The target is a CGGC domain-containing protein from Desulfatibacillum.

Target sequence: MEKIGIIRCEKNETTCPLVGCIKPIAGKAQAYKDYEDPQLMGVFTCRCPGDNVVELAGIMKKKGIEFIHFPTCLFSTKTEDGWASEPGGFCGKLPELMKAVHEATGLPVVAGTGHLPKGHIVEVVK

Starting binder sequence: GPPPSPDDDVLFEQILRIFRRGYYYLRRRGFGPDDEDVHILIRRFWRLAKRLGREDDFLAFYRSL

Backbone model:
Amino acid sequence: MEKIGIIRCEKNETTCPLVGCIKPIAGKAQAYKDYEDPQLMGVFTCRCPGDNVVELAGIMKKKGIEFIHFPTCLFSTKTEDGWASEPGGFCGKLPELMKAVHEATGLPVVAGTGHLPKGHIVEVVK
Amino acid sequence: GPPPSPDDDVLFEQILRIFRRGYYYLRRRGFGPDDEDVHILIRRFWRLAKRLGREDDFLAFYRSL
Repeated sequence: MEKIGIIRCEKNETTCPLVGCIKPIAGKAQAYKDYEDPQLMGVFTCRCPGDNVVELAGIMKKKGIEFIHFPTCLFSTKTEDGWASEPGGFCGKLPELMKAVHEATGLPVVAGTGHLPKGHIVEVVK
Repeated sequence: GPPPSPDDDVLFEQILRIFRRGYYYLRRRGFGPDDEDVHILIRRFWRLAKRLGREDDFLAFYRSL
């Protein structure tokens, strides 16, 4: 059983309940396809520009979370043909945040949840 | 591409001002940055900025909002 944490962005906190991030966990789909039995254990919110993210990740680790995911919308944009990687999403520092979280916790950090762009290779910092 | 001209700088500043105005209009109406109407706005102004060679400046501006 893989214990999953999600760090979402404050910018869509009041408009997105993370259905697209959470629903594919049960089906072992999208960014979760290679897990044996993924379980969502918790969600935190990154406060832009993300000074709090290392503290949040530390709490997640203390609570037994083993994999930390950042939502797909942080690096992709919805189009009429589906989600696309170009021109990216609404987070301008996702690689920096992922590196900081991994360095602080030692945990694998995954860029992606649901609605991955076609042909996208999921980035993992480990 | 060719070096930016002063007319391109003026045009780009106008693009940013109009974009910011439209973005906050949508945000005040309850649309988030992941909503389709906001994506349409972003992609439209992204294409304009790209024609001026200012794609990276536009995206940095958007992500700072």

Every structure and binding effect described here came from computation, so these are predictions rather than laboratory results.

The first round tried Glu55→Asp in the binder's third helix, where the glutamate sat near a like charge, the target's Glu86. Predicted affinity was essentially unchanged, and the parent sequence stayed. The shorter aspartate made no steady contact with the target, so the repulsion it might have relieved was probably minor.

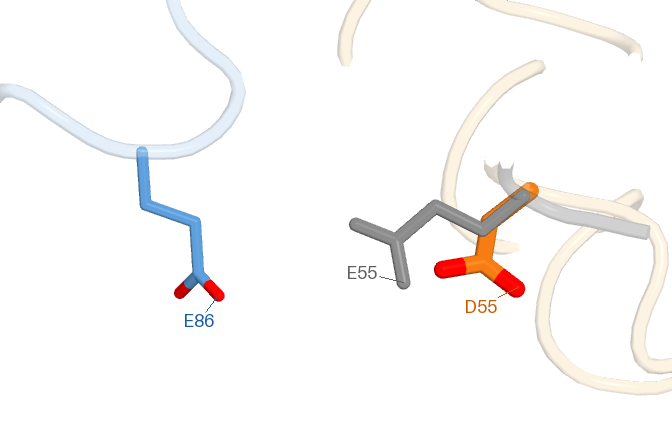
Glu55→Asp near Glu86, with the old side chain gray, the new one orange and target residues blue. Each close-up shows one of several predicted models, with close polar atoms joined by dashes; the description keeps to bonds found in a majority of the models.

Next came His39→Ser in the second helix, where histidine rested against the target's Thr77 and Lys78. This scored above the parent sequence and took its place. Serine still packed against Lys78, and a small polar side chain may fit beside this target strand more easily than a ring.

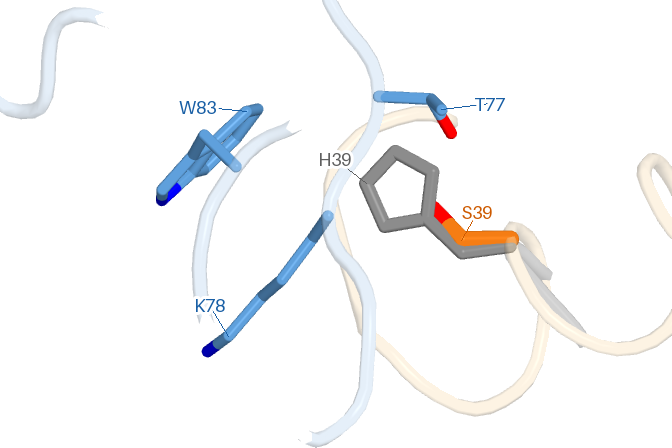
His39→Ser with the target's Thr77, Lys78 and Trp83.

Further along that helix, Trp46→Ser replaced a ring that lay against the target's Glu86 and Pro87. The result was a large predicted loss. No binding arrangement could be modelled with confidence. Aromatic rings pack well against proline, and serine presumably left too little surface to do that job.

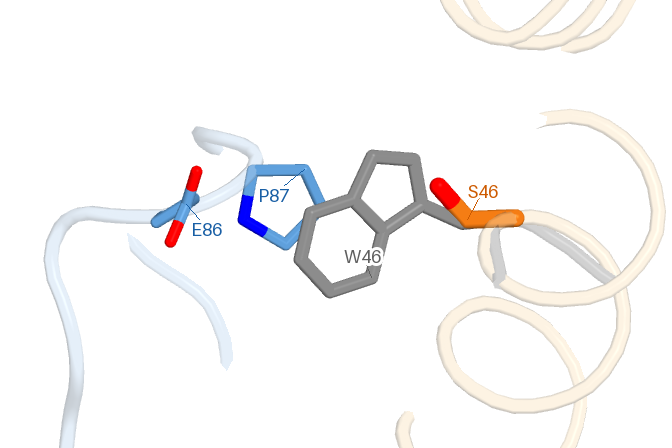
Trp46→Ser laid onto the parent's pose, beside the target's Glu86 and Pro87.

The target's Pro87 also touched a leucine in the third helix, the site of Leu59→Arg. This variant was predicted to bind much more weakly. Arginine kept the packing, formed a salt bridge with Glu86 and hydrogen-bonded to the Pro87 backbone, but the binder's Arg63 lost its own bond to that backbone. The two arginines may have competed, and attractive new contacts need not repay what they displace.

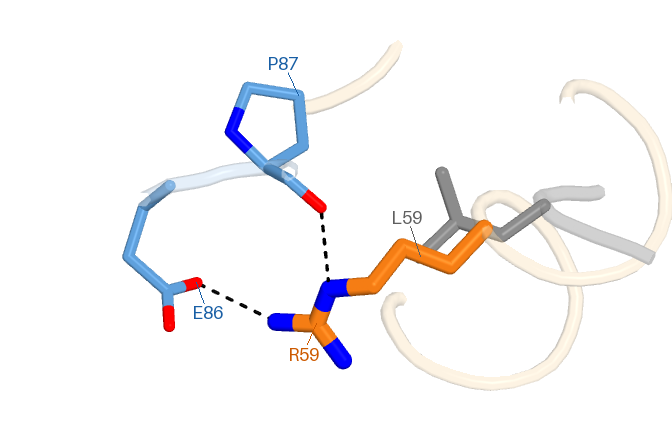
Leu59→Arg with the target's Glu86 and Pro87.

Round five moved to the loop between the binder's first two helices with Gly30→Leu. The glycine only grazed the target's Thr15. Predicted affinity was far lower, and the variant's placement on the target was uncertain. Glycine can adopt backbone angles that leucine finds costly, so the loop's shape may have depended on it.

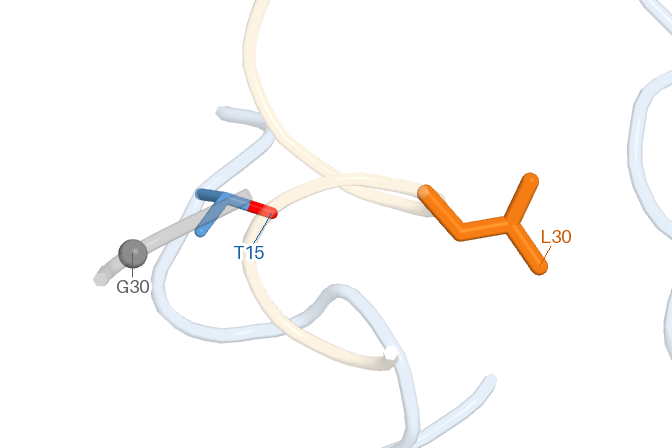
Gly30→Leu laid onto the parent's pose, near the target's Thr15.

Next door, Phe31→Tyr added a hydroxyl to a ring that also just brushed the target's Thr15. It scored about level with the parent sequence and was not kept. Tyrosine made the same marginal contact, and its hydroxyl apparently had little to offer.

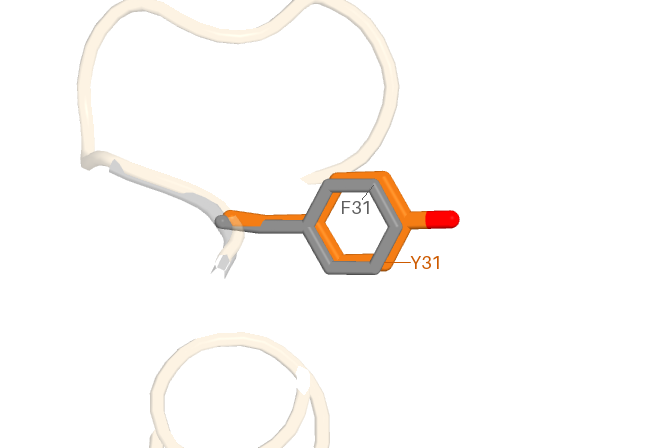
Phe31→Tyr, with no target residue close enough to be drawn.

Then came Arg63→Ser in the third helix. This arginine hydrogen-bonded to the backbone of the target's Pro87 and Gly89 and lay along Phe90, Cys91 and Gly92, while its own backbone bonded to Lys11. The change was predicted to weaken binding greatly. Serine retained the Lys11 bond and found one to the Gly92 backbone, but the other contacts vanished. This glycine-rich target loop probably needs a long side chain that can reach several backbone carbonyls.

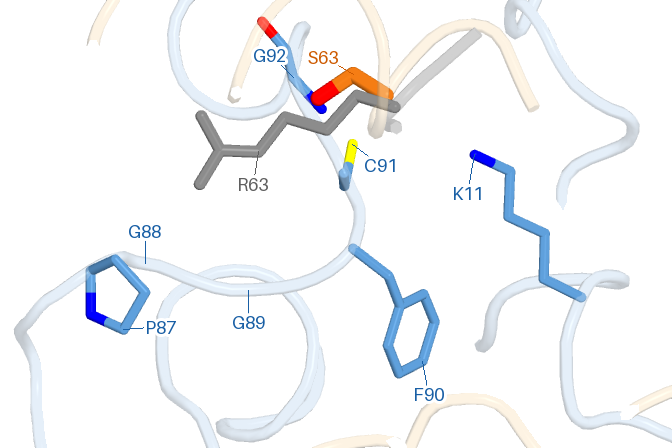
Arg63→Ser with the target's Lys11 and the stretch from Pro87 to Gly92.

With Leu59→Trp, we returned to the leucine resting on the target's Pro87. The variant scored far below the parent sequence and yielded no reliable model of the complex. Taken with the arginine result, this suggests a space that suits a medium hydrophobic side chain and has little room for more.

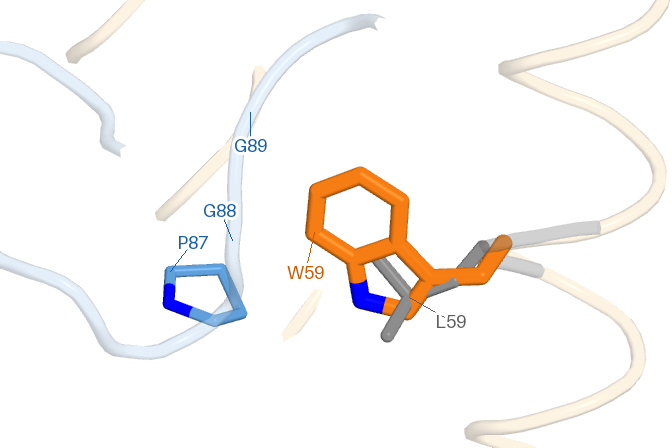
Leu59→Trp with the target's Pro87, Gly88 and Gly89.

Round nine tested Pro33→Ile in the binder's loop, where proline nestled against the target's Lys11, Asn12 and Phe90. Predicted affinity was lower. Isoleucine touched the same residues, although the binder's Arg63 no longer packed against Cys91. The contacts explain little here, but proline's hold on the backbone may have mattered.

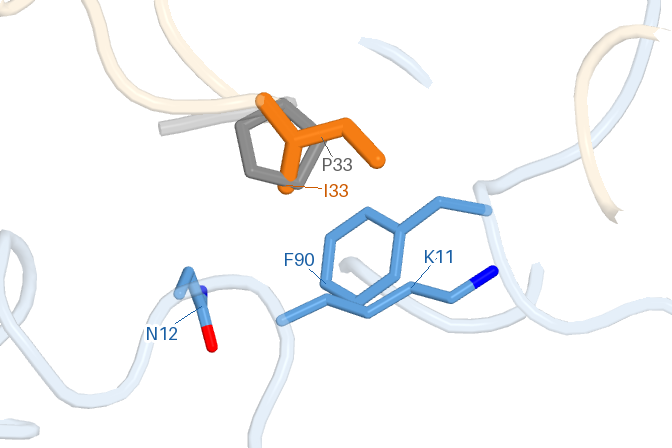
Pro33→Ile with the target's Lys11, Asn12 and Phe90.

Phe31→Ala then removed the ring that skimmed the target's Thr15. This brought a predicted loss, and alanine had no lasting contact with the target. Since tyrosine was tolerated, an aromatic ring here may support the binder's own loop more than it grips the target.

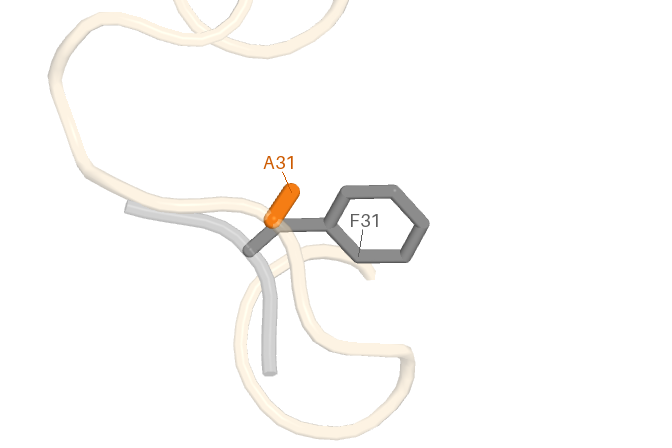
Phe31→Ala, with no target residue near enough to appear.

Ser39→Trp revisited the second helix, where the serine packed against the target's Lys78. The variant was predicted to bind more weakly, even though tryptophan spread across Lys78, Thr79 and Glu80. Both histidine and tryptophan had now scored below serine, suggesting that bulk here hinders close approach to the strand.

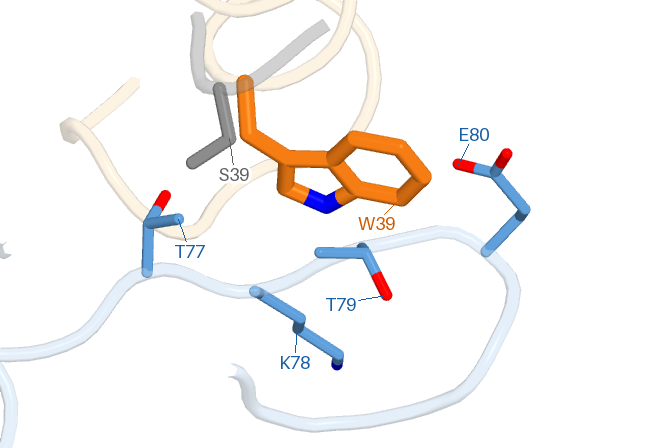
Ser39→Trp with the target's Thr77, Lys78, Thr79 and Glu80.

One helical turn earlier, Glu36→Leu replaced a negative charge that lay close to the target's Glu80. This was predicted to strengthen binding, and the variant, carrying Ser39 as well, became the parent sequence. Leucine packed against Lys78 and Thr79. It probably both removed a repulsion and covered the nonpolar parts of those residues, though this round could not separate the two effects.

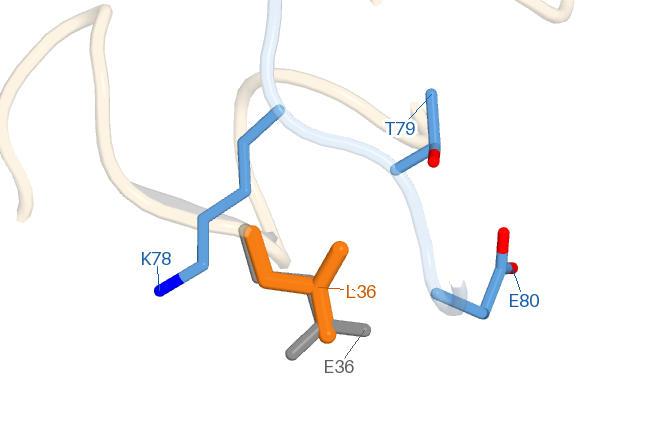
Glu36→Leu with the target's Lys78, Thr79 and Glu80.

Trp46→Tyr put a different aromatic ring where tryptophan covered the target's Glu86 and Pro87. It scored below the new parent sequence. Tyrosine kept both contacts and hydrogen-bonded to Glu86, which also gained a salt bridge from the binder's Lys50. Alongside the serine result, this suggests that broad ring surface counted for more here than extra polar bonds.

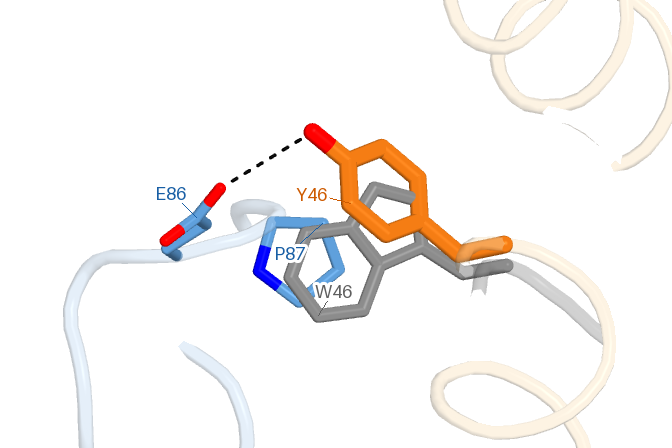
Trp46→Tyr with the target's Glu86 and Pro87.

Pro33→Trp placed a large side chain where proline met the target's Lys11, Asn12 and Phe90. Predicted affinity was much lower. Tryptophan touched Lys11 and Phe90 but not Asn12. The binder's Arg27 lost its hydrogen bond to the Lys11 backbone, while its Tyr62 gained one to the Phe90 backbone, hinting that the binder had shifted.

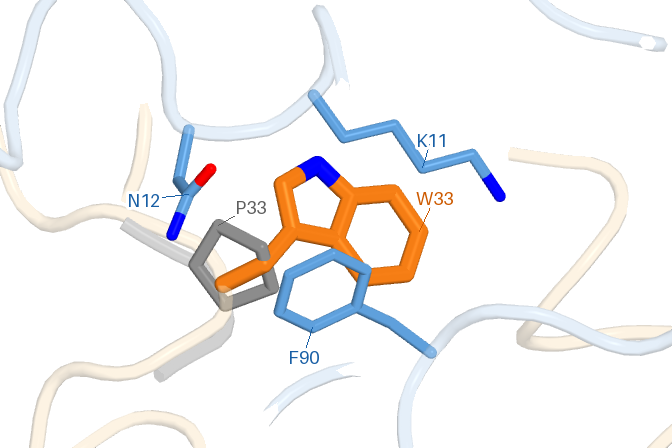
Pro33→Trp with the target's Lys11, Asn12 and Phe90.

Round fifteen repeated Pro33→Ile at that same spot, now in the parent sequence containing Leu36. This time the predicted loss was large. Isoleucine missed the target's Asn12, and despite some new contacts elsewhere, the binder lost hydrogen bonds from Arg27 to the Lys11 backbone and from Ser39 to Thr77. Proline's compact, rigid ring probably helped seat the binder, and the cost of replacing it appeared to depend on the surrounding sequence.

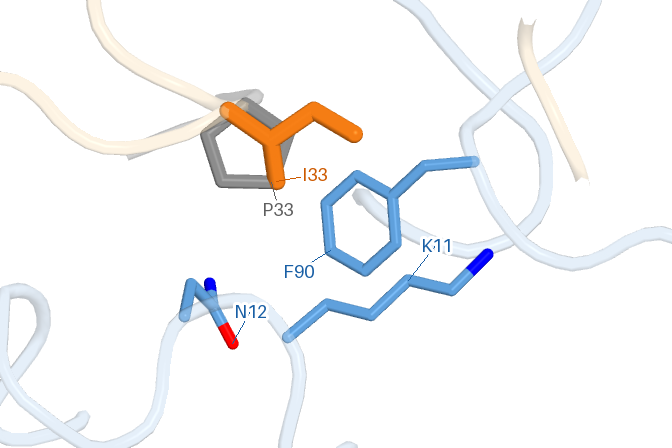
Pro33→Ile in the Leu36 background, with the target's Lys11, Asn12 and Phe90.

The neighbouring change was Asp34→Gln. Aspartate hydrogen-bonded to the target's Asn12 and packed against Asn12 and Cys73. Glutamine gave a predicted gain and was kept. It preserved the Asn12 contacts, traded Cys73 for Cys16, and added hydrogen bonds to both the side chain and backbone of Thr15. The likely reason is that it reaches further and, unlike aspartate, can donate hydrogen bonds as well as accept them.

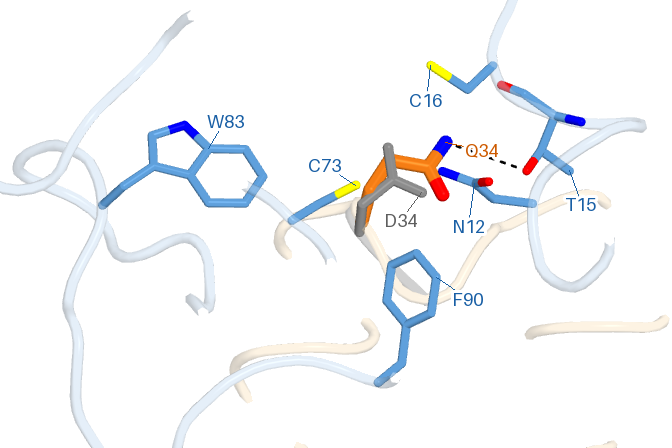
Asp34→Gln with the target's Asn12, Thr15, Cys16, Cys73, Trp83 and Phe90.

That left Asp34→Gln + Glu36→Leu + His39→Ser as the best design overall. It was predicted to bind far more tightly than the starting sequence, and its interface was modelled with confidence.

Final binder sequence: GPPPSPDDDVLFEQILRIFRRGYYYLRRRGFGPQDLDVSILIRRFWRLAKRLGREDDFLAFYRSL

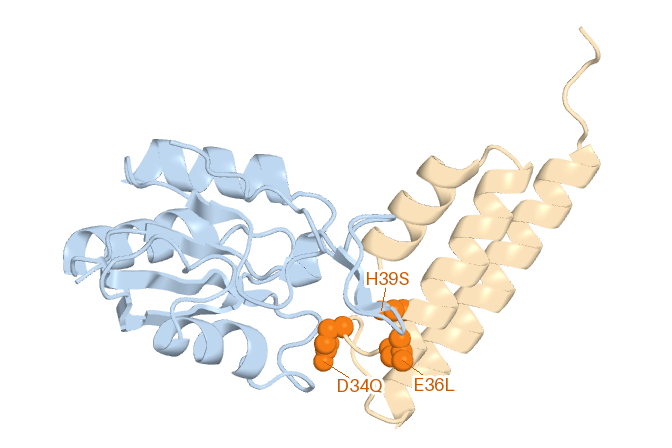
The final complex, with the target pale blue, the binder pale orange and the changed side chains as orange spheres.

So what does this target want from a binder? Along its loop from Glu86 to Gly92, the predictions favor a broad aromatic ring at binder position 46, a medium hydrophobic leucine at 59 and a long, hydrogen-bonding arginine at 63. Around the target's Lys11, Asn12 and Thr15, they favor a rigid proline at binder position 33 and a neutral glutamine at 34, apparently supported by glycine at 30 and an aromatic residue at 31. Against the target's Thr77 to Glu80, they favor leucine at binder position 36 and a small polar serine at 39. The binder's Arg27, Arg43 and Tyr62 also made contacts in the final model, but were never varied.

The predictions argue against a negative charge at binder position 36, extra bulk at 30, 33, 39 or 59, and trimming the side chains at 31, 46 or 63. They also discourage choosing a residue merely because it touches more of the target, since several variants added contacts and still scored below their parent sequence.